A helical minibinder against an anti-sigma factor antagonist

The site on this target, an anti-sigma factor antagonist from a Rhodospirillales bacterium, mixes two kinds of chemistry. Exposed hydrophobic side chains lie among arginines and lysines, so a binder must cover a greasy surface without stranding positive charges away from water. Everything reported here about structure and binding is computed, and none of it is measured.

Target sequence: MDLPSETTGDIVIISPAGRIDHNSAEVFTDAIVSHVDNCAESNQKAIIDMSGVTYMSSVGLRALMIAAKRSKELDVQIVVAGMQPEMKEIFEISRFHLIFDTYASVFDATTELSQ

Starting binder, 92 residues: MSRKEEFIRVLREAAEQFGDTNPEIREILEEIIREVEEGKLTEEKADDYFKRMFQAIMKSGGDLDSLESAVDQLVFIAKEFRAFLKEEEEED

Predicted structure:
């Protein structure tokens, strides 16, 4: 699984796509953690653009938590943006909205993180 | 077994599993059990409890397998919590 990313200033936008389930969760976890490590080395902030993600299983939620824990260890700011309605519901049910700052769009997240 | 009793059983099993490895989470789960037994649990309190438990996981040491297990347990508890609170609303 490719995790495309773009860098704008000190912000890295990570754009997973499709389904994140047991088949793809390990690759997803490794890629997200690698991006967090790189952000720490470069003093960058991260946005996870979820607009292309159509489904995430509990294993995918674990990957996000692993990334959150790593980001806290390295003092990297990481936020979530652009969730589709089904993903918003998954976050609410699991209470993951309590872990991540979330934004309706990448644009909103970029604006907030640029301040 | 009532929905309340089932939920308490789930919370107790989780508290035992967290006991030695994450005593802060065990204490929080025991507080939740007391609130459920007394009929005082609200959605607002649930958010506070989960925020505290997630923060405890973020601070914990341990290996990746322990972290993954803790996250799976909290996600499972969150789903059971939502189901319990929804059933309480329907009984009113």
């Amino acid at each position: 699984m490719d995790l495309p990313s773009e860098t704008t200033g000190d912000i890295v936008i990570i754009s997973p796509a499709g389904r994140i389930d047991h088949n793809s969760a390990e690759v997803f976890t490794d890629a997200i953690v690698s991006h967090v490590d790189n952000c720490a080395e470069s003093n960058q902030k991260a946005i996870i653009d979820m607009s292309g993600v159509t489904y995430m299983s509990s294993v995918g939620l674990r990957a996000l938590m692993i990334a959150a824990k790593r980001s806290k260890e390295l003092d990297v700011q990481i936020v979530v943006a652009g969730m589709q309605p089904e993903m918003k519901e998954i976050f609410e049910i699991s209470r993951f909205h309590l872990i991540f700052d979330t934004y309706a769009s990448v644009f909103d997240a970029t604006t907030e993180l640029s301040q | 077994m009532s929905r309340k009793e089932e939920f308490i059983r789930v919370l107790r099993e989780a508290a035992e599993q967290f006991g030695d490895t994450n005593p802060e989470i065990r204490e929080i789960l025991e507080e939740i059990i007391r609130e459920v037994e007394e009929g005082k649990l609200t959605e607002e309190k649930a958010d506070d409890y989960f925020k505290r438990m997630f923060q405890a996981i973020m601070k914990s040491g341990g290996d990746l397998d322990s972290l993954e297990s803790a996250v799976d347990q909290l996600v499972f508890i969150a789903k059971e919590f939502r189901a319990f609170l929804k059933e309480e609303e329907e009984e009113d």

The site is largely helical, spanning target Ser58 to Lys72 and Ile93 to Ile99, with Arg95 in a loop. The binder meets it mainly through its third and fourth helices. Each variant is made from the best design so far, called the reference, and compared with it.

1. Glu43Phe and Lys79Ile replace a helix 3 glutamate that forms a salt bridge with target Arg95 and a helix 4 lysine that grazes target Ile93. When they are introduced, the predicted complex is far weaker. No reliable binding arrangement emerges. Loss of the salt bridge is a plausible cause, although the changes are not separated.

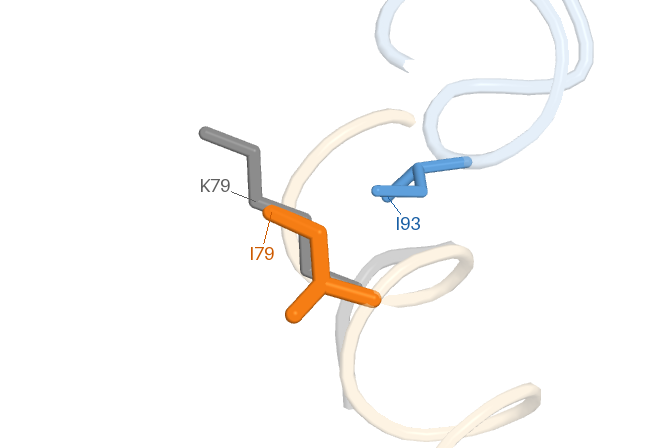
Lys79Ile beside target Ile93, with the old side chain gray, the new one orange and target residues blue. Each close-up shows one of several predicted models, with close polar atoms joined by dashes; the discussion ignores those that don't recur across predictions.

2. Val75Ile lengthens a helix 4 side chain that rests against target Ser94. In this variant, the binder's predicted hold is stronger, and it becomes the reference. Ile75 contacts target Leu61 and Phe96, while binder Phe54 gains target Leu98 and binder Glu68 loses its salt bridge to target Arg62. The added carbon probably lets the side chain reach hydrophobic surface that valine covers poorly.

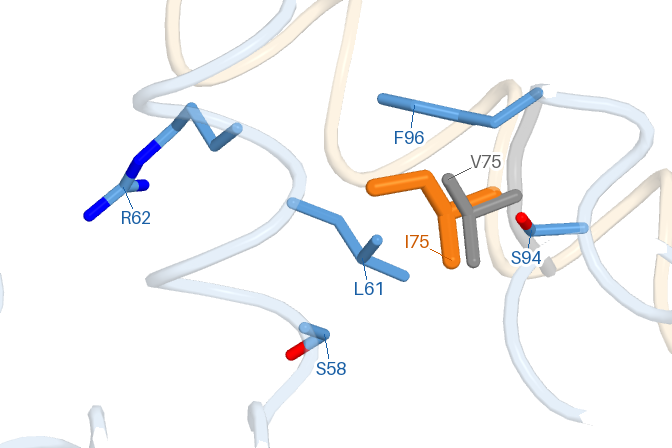
Val75Ile with target Ser58, Leu61, Arg62, Ser94 and Phe96.

3. Asp47Leu alters a helix 3 residue that pairs with target Arg95 and lies against target Leu98. Under this variant, interaction is expected to be strongly disfavoured. The binder has no dependable placement. Leucine might suit Leu98, but it cannot balance the arginine's charge, so this lone change suggests that the carboxylate matters.

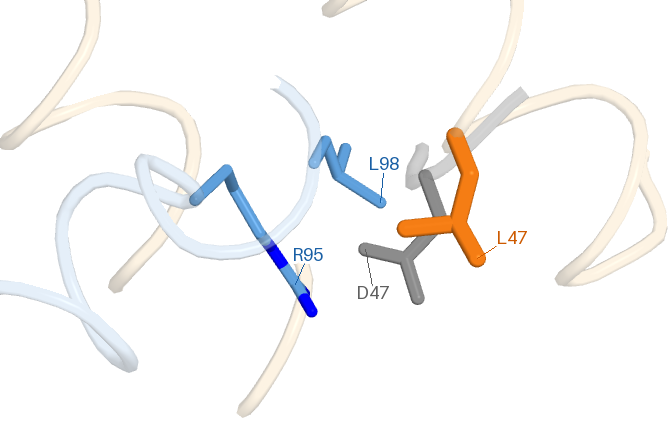
Asp47Leu with target Arg95 and Leu98.

4. Asp47Glu lengthens that same partner of Arg95, while Ile75Lys replaces the side chain against target Leu61 and Phe96. For this variant, the interface is predicted to bind much worse. Its geometry is unresolved. Burying a lysine near hydrophobic groups is probably costly, though glutamate may also misplace the charge at 47.

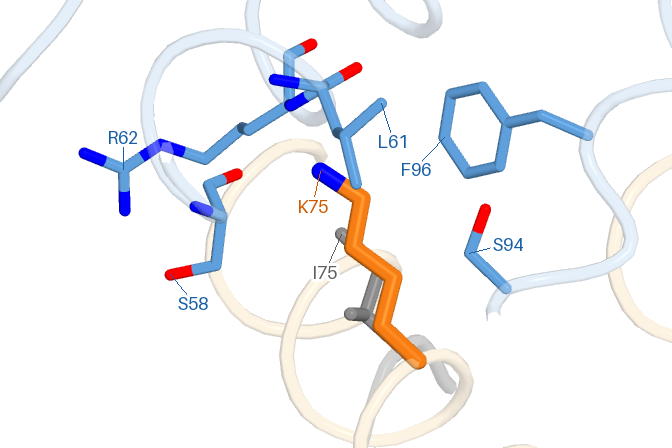
Ile75Lys, laid onto the earlier design's pose, with target Ser58, Leu61, Arg62, Ser94 and Phe96.

5. Phe50Trp, Lys51Glu and Met58Lys all fall in helix 3. On the target, Phe50 touches Arg95, Lys51 touches Leu98, and Met58 spans Met65, Ala68, Lys69 and Lys72. When these changes are introduced, the computed complex is much weaker. No convincing pose is found. Lysine at 58 would bring positive charge toward the target's lysines, but the other changes may share the blame.

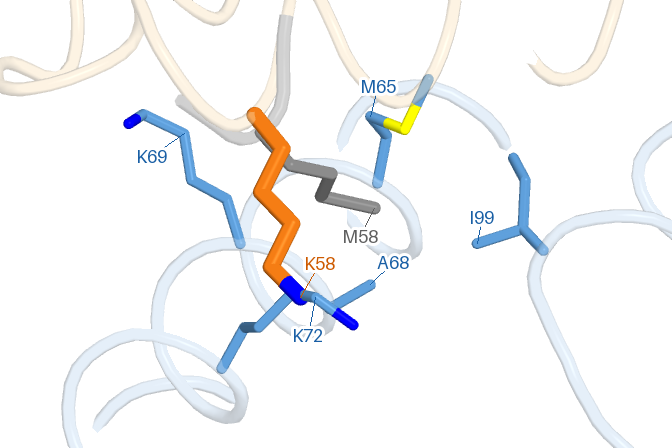
Met58Lys, laid onto the earlier design's pose, with target Met65, Ala68, Lys69, Lys72 and Ile99.

6. Phe81Lys exchanges a helix 4 ring that only brushes target Arg95. In this variant, the modelled hold is far weaker. The complex cannot be placed with confidence. So slight a contact hardly explains the result; the lysine may repel Arg95, or the ring may support the binder's own fold.

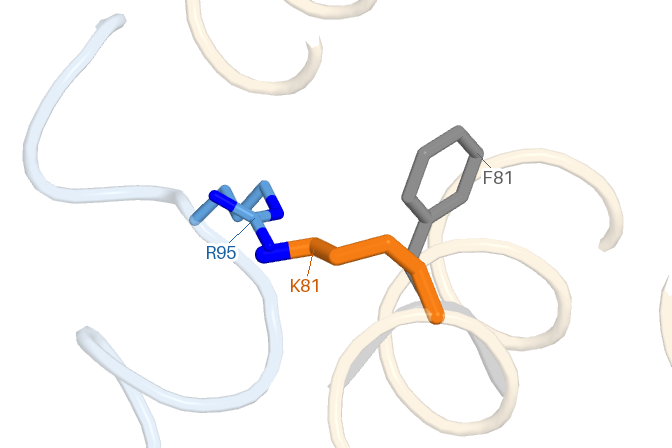
Phe81Lys, laid onto the earlier design's pose, beside target Arg95.

7. Glu68Trp, Ala78Lys and Phe81Asp alter helix 4, where the old residues meet target Arg62 and Ile66, Ser94, and the edge of Arg95, respectively. Under this variant, interaction is predicted to be heavily disfavoured. The binder shifts: Trp68 lies against Arg62 and Met65, while Lys78 and Asp81 make no lasting contact. Binder Asp65 gains a salt bridge to Arg62, but Phe54 loses target Arg95 and Leu98, and Met58 loses Met65. The larger residues at 68 and 78 may push the helices out of position.

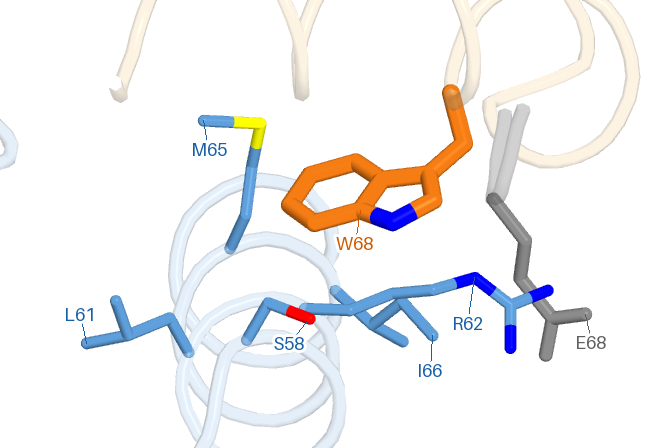
Glu68Trp with target Ser58, Leu61, Arg62, Met65 and Ile66.

8. Asp47Tyr and Asp72Trp replace the salt-bridge partners of target Arg95 and Arg62, and Ile75Leu reshapes the contact with Leu61 and Phe96. For this variant, the interface is expected to bind far worse. No trustworthy arrangement results. Trading both acids for bulky rings probably leaves the arginines poorly compensated, and leucine at 75 cannot be judged separately.

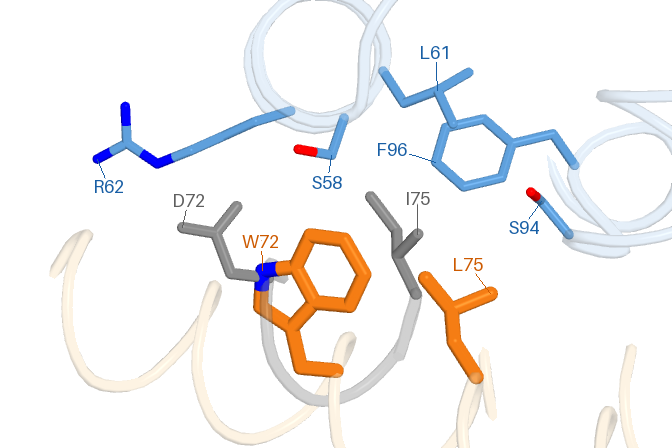
Ile75Leu and Asp72Trp with target Ser58, Leu61, Arg62, Ser94 and Phe96.

9. Ala46Met, Glu68Gln and Ala78Val change a helix 3 residue at the fringe of target Arg95 and the helix 4 contacts with Arg62, Ile66 and Ser94. When they are introduced, the predicted complex is much weaker. The binder's position is uncertain. Both alanines may occupy spaces too tight for larger groups, though neither change is isolated.

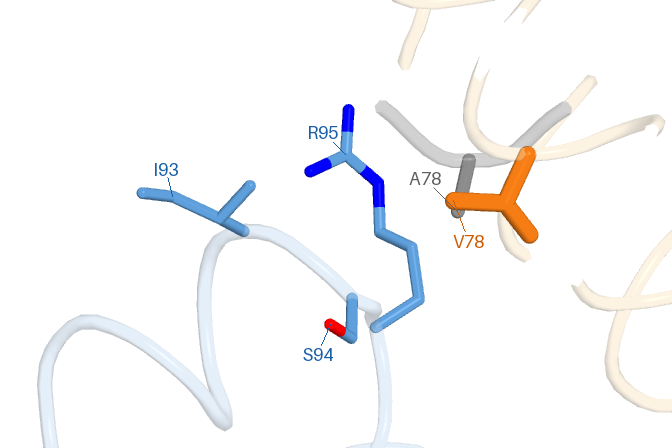
Ala78Val with target Ile93, Ser94 and Arg95.

10. Lys59Asp and Arg82Ala remove a helix 3 lysine marginally touching target Lys69 and a helix 4 arginine resting on target Ile93. In this variant, the computed hold is stronger, and both changes are carried forward. Asp59 forms a salt bridge with target Lys72, while Ala82 still touches Ile93. The new ion pair and the lower positive charge may both help against this basic surface.

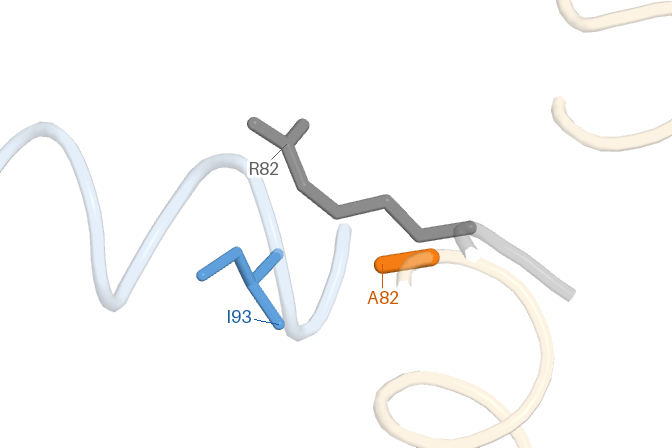
Arg82Ala beside target Ile93.

11. Asp59Lys, Glu68Tyr and Ile75Val alter the partner of target Lys72, the contact with Arg62 and Ile66, and the isoleucine now touching Ser58, Leu61, Arg62 and Phe96. Under this variant, interaction is expected to be strongly disfavoured. Lys59 finds no stable partner, Tyr68 keeps the glutamate's neighbours, and Val75 retains only Phe96. Undoing earlier changes at 59 and 75 could account for the decline, leaving tyrosine's effect unknown.

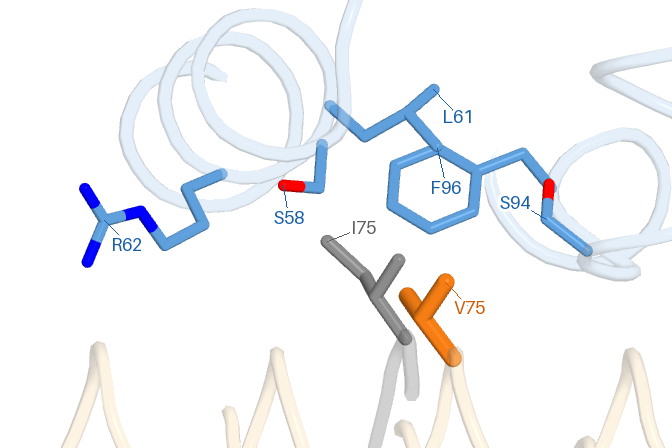
Ile75Val with target Ser58, Leu61, Arg62, Ser94 and Phe96.

12. Ala46Leu enlarges the helix 3 residue that skims target Arg95. For this variant, the interface is predicted to bind worse. Leu46 remains peripheral, and binder Ile75 loses contact with target Arg62. The extra bulk apparently adds no useful surface and may disturb nearby packing, as methionine may have done.

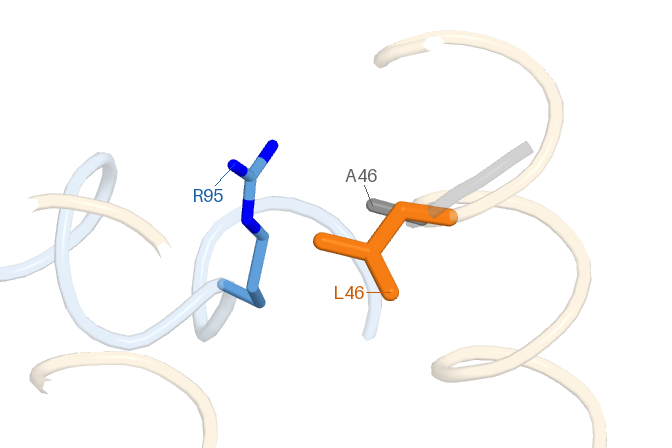
Ala46Leu beside target Arg95.

13. Met58Leu in helix 3 accompanies Leu67Phe and Glu68Ile in helix 4. Met58 contacts target Met65, Ala68 and Lys69, Leu67 contacts Ile66 and Lys69, and Glu68 contacts Arg62 and Ile66. When these changes are introduced, the modelled complex is tighter, giving a new reference. Leu58 keeps its neighbours but loses a backbone hydrogen bond to Lys69, Phe67 adds Met65, and Ile68 meets the same residues as glutamate. Binder Lys79 gains a hydrogen bond to target Ser58 and Phe81 settles against Arg95, while Lys51, Phe54 and Ile57 give up some contact. Better nonpolar coverage around target Met65 and Ile66 is a likely shared benefit.

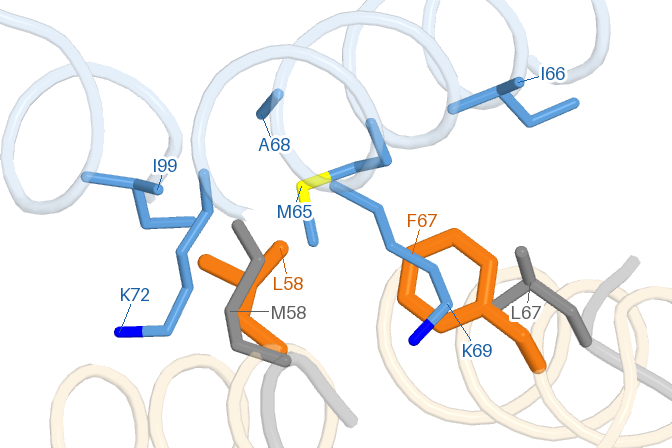
Met58Leu and Leu67Phe with target Met65, Ile66, Ala68, Lys69, Lys72 and Ile99.

14. Glu30Asn, Phe54Tyr and Lys79Phe change a helix 2 residue with no persistent target contact, a helix 3 ring against target Met65, Phe96 and Ile99, and the lysine meeting Ser58 and Ile93. In this variant, the predicted hold is essentially unchanged, so the reference stands. Asn30 stays out of the interface, and Phe79 contacts Leu61, Ile93 and Ser94. Tyr54 loses Phe96, binder Leu58 loses Met65 and Ala68, and the Asp59 salt bridge disappears, although binder Phe50, Lys51 and Ile75 gain contacts. A benefit at 79 may be offset by a hydroxyl in hydrophobic surroundings at 54.

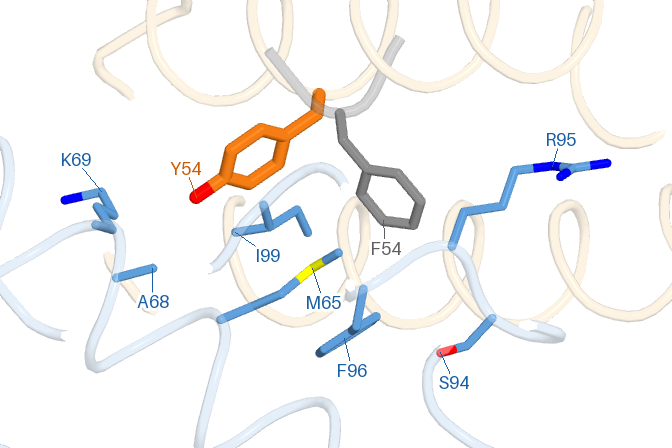
Phe54Tyr with target Met65, Ala68, Lys69, Ser94, Arg95, Phe96 and Ile99.

15. Lys51Tyr, Val71Ala and Lys79Phe replace a helix 3 lysine grazing target Leu98, a helix 4 valine against Arg62 and Met65, and again the lysine meeting Ser58 and Ile93. Under this variant, interaction is predicted to be favoured, and all three changes are retained. Tyr51 rests on Leu98, Ala71 keeps only Met65, and Phe79 again covers Leu61, Ile93 and Ser94. Binder Gln55 gains a hydrogen bond to target Lys72, Phe54 regains Arg95, and Ile57 takes over Met65 from Leu58. Rings probably suit these hydrophobic edges better than lysines, though no single change can be credited.

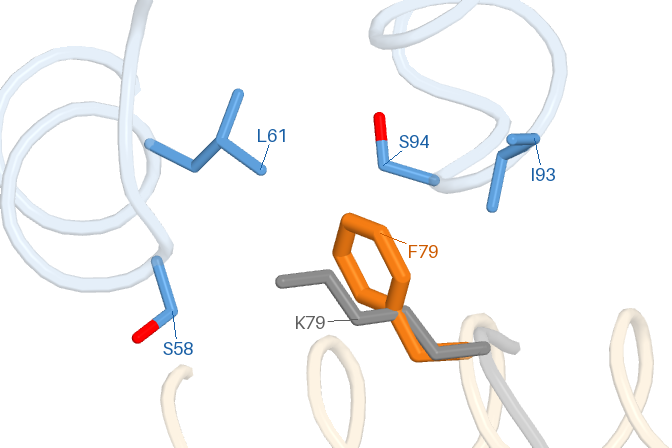
Lys79Phe with target Ser58, Leu61, Ile93 and Ser94.

16. Gln55Leu replaces the helix 3 amide that hydrogen bonds to target Lys72. For this variant, the interface is expected to bind about equally well, and the reference is kept. Leu55 makes no sustained contact, while binder Leu58 recovers target Met65. The exposed hydrogen bond may be worth little, or the recovered packing may compensate.

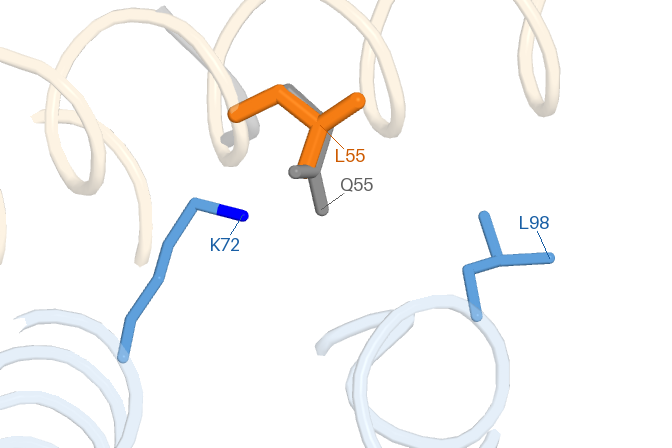
Gln55Leu with target Lys72 and Leu98.

The best design is variant 15, with a confidently modelled interface and predicted binding far better than the start. It carries Lys51Tyr, Met58Leu, Lys59Asp, Leu67Phe, Glu68Ile, Val71Ala, Val75Ile, Lys79Phe and Arg82Ala.

Final sequence: MSRKEEFIRVLREAAEQFGDTNPEIREILEEIIREVEEGKLTEEKADDYFYRMFQAILDSGGDLDSFISAADQLIFIAFEFAAFLKEEEEED

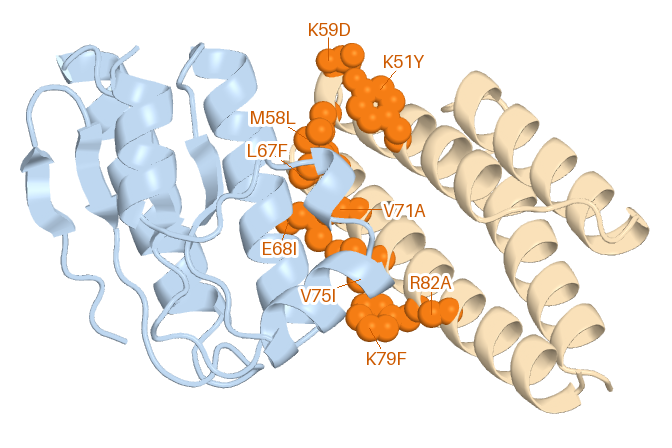
The whole final complex, with the target pale blue, the binder pale orange and side chains that differ from the start as orange spheres.

For this target, the predictions favour a hydrophobic centre bordered by acids. Binder Phe54 covers target Met65, Phe96 and Ile99, and Ile75 reaches Leu61 and Phe96 better than valine does. Nonpolar residues at 58, 67 and 68 cover the target helix from Arg62 to Lys69, while rings at 51 and 79 meet Leu98 and Ile93, although these are supported only in combination. Around them, binder Glu43 and Asp47 pair with target Arg95, Asp72 with Arg62, and Asp59 with Lys72. The evidence is most direct for isoleucine at 75, aspartate at 47 and phenylalanine at 81, whereas position 55 tolerates glutamine or leucine. The predictions disfavour removing the acids that face Arg95, enlarging Ala46 and placing lysine at 81. Less certainly, they argue against enlarging Ala78 or placing lysine at 58, 59 or 75.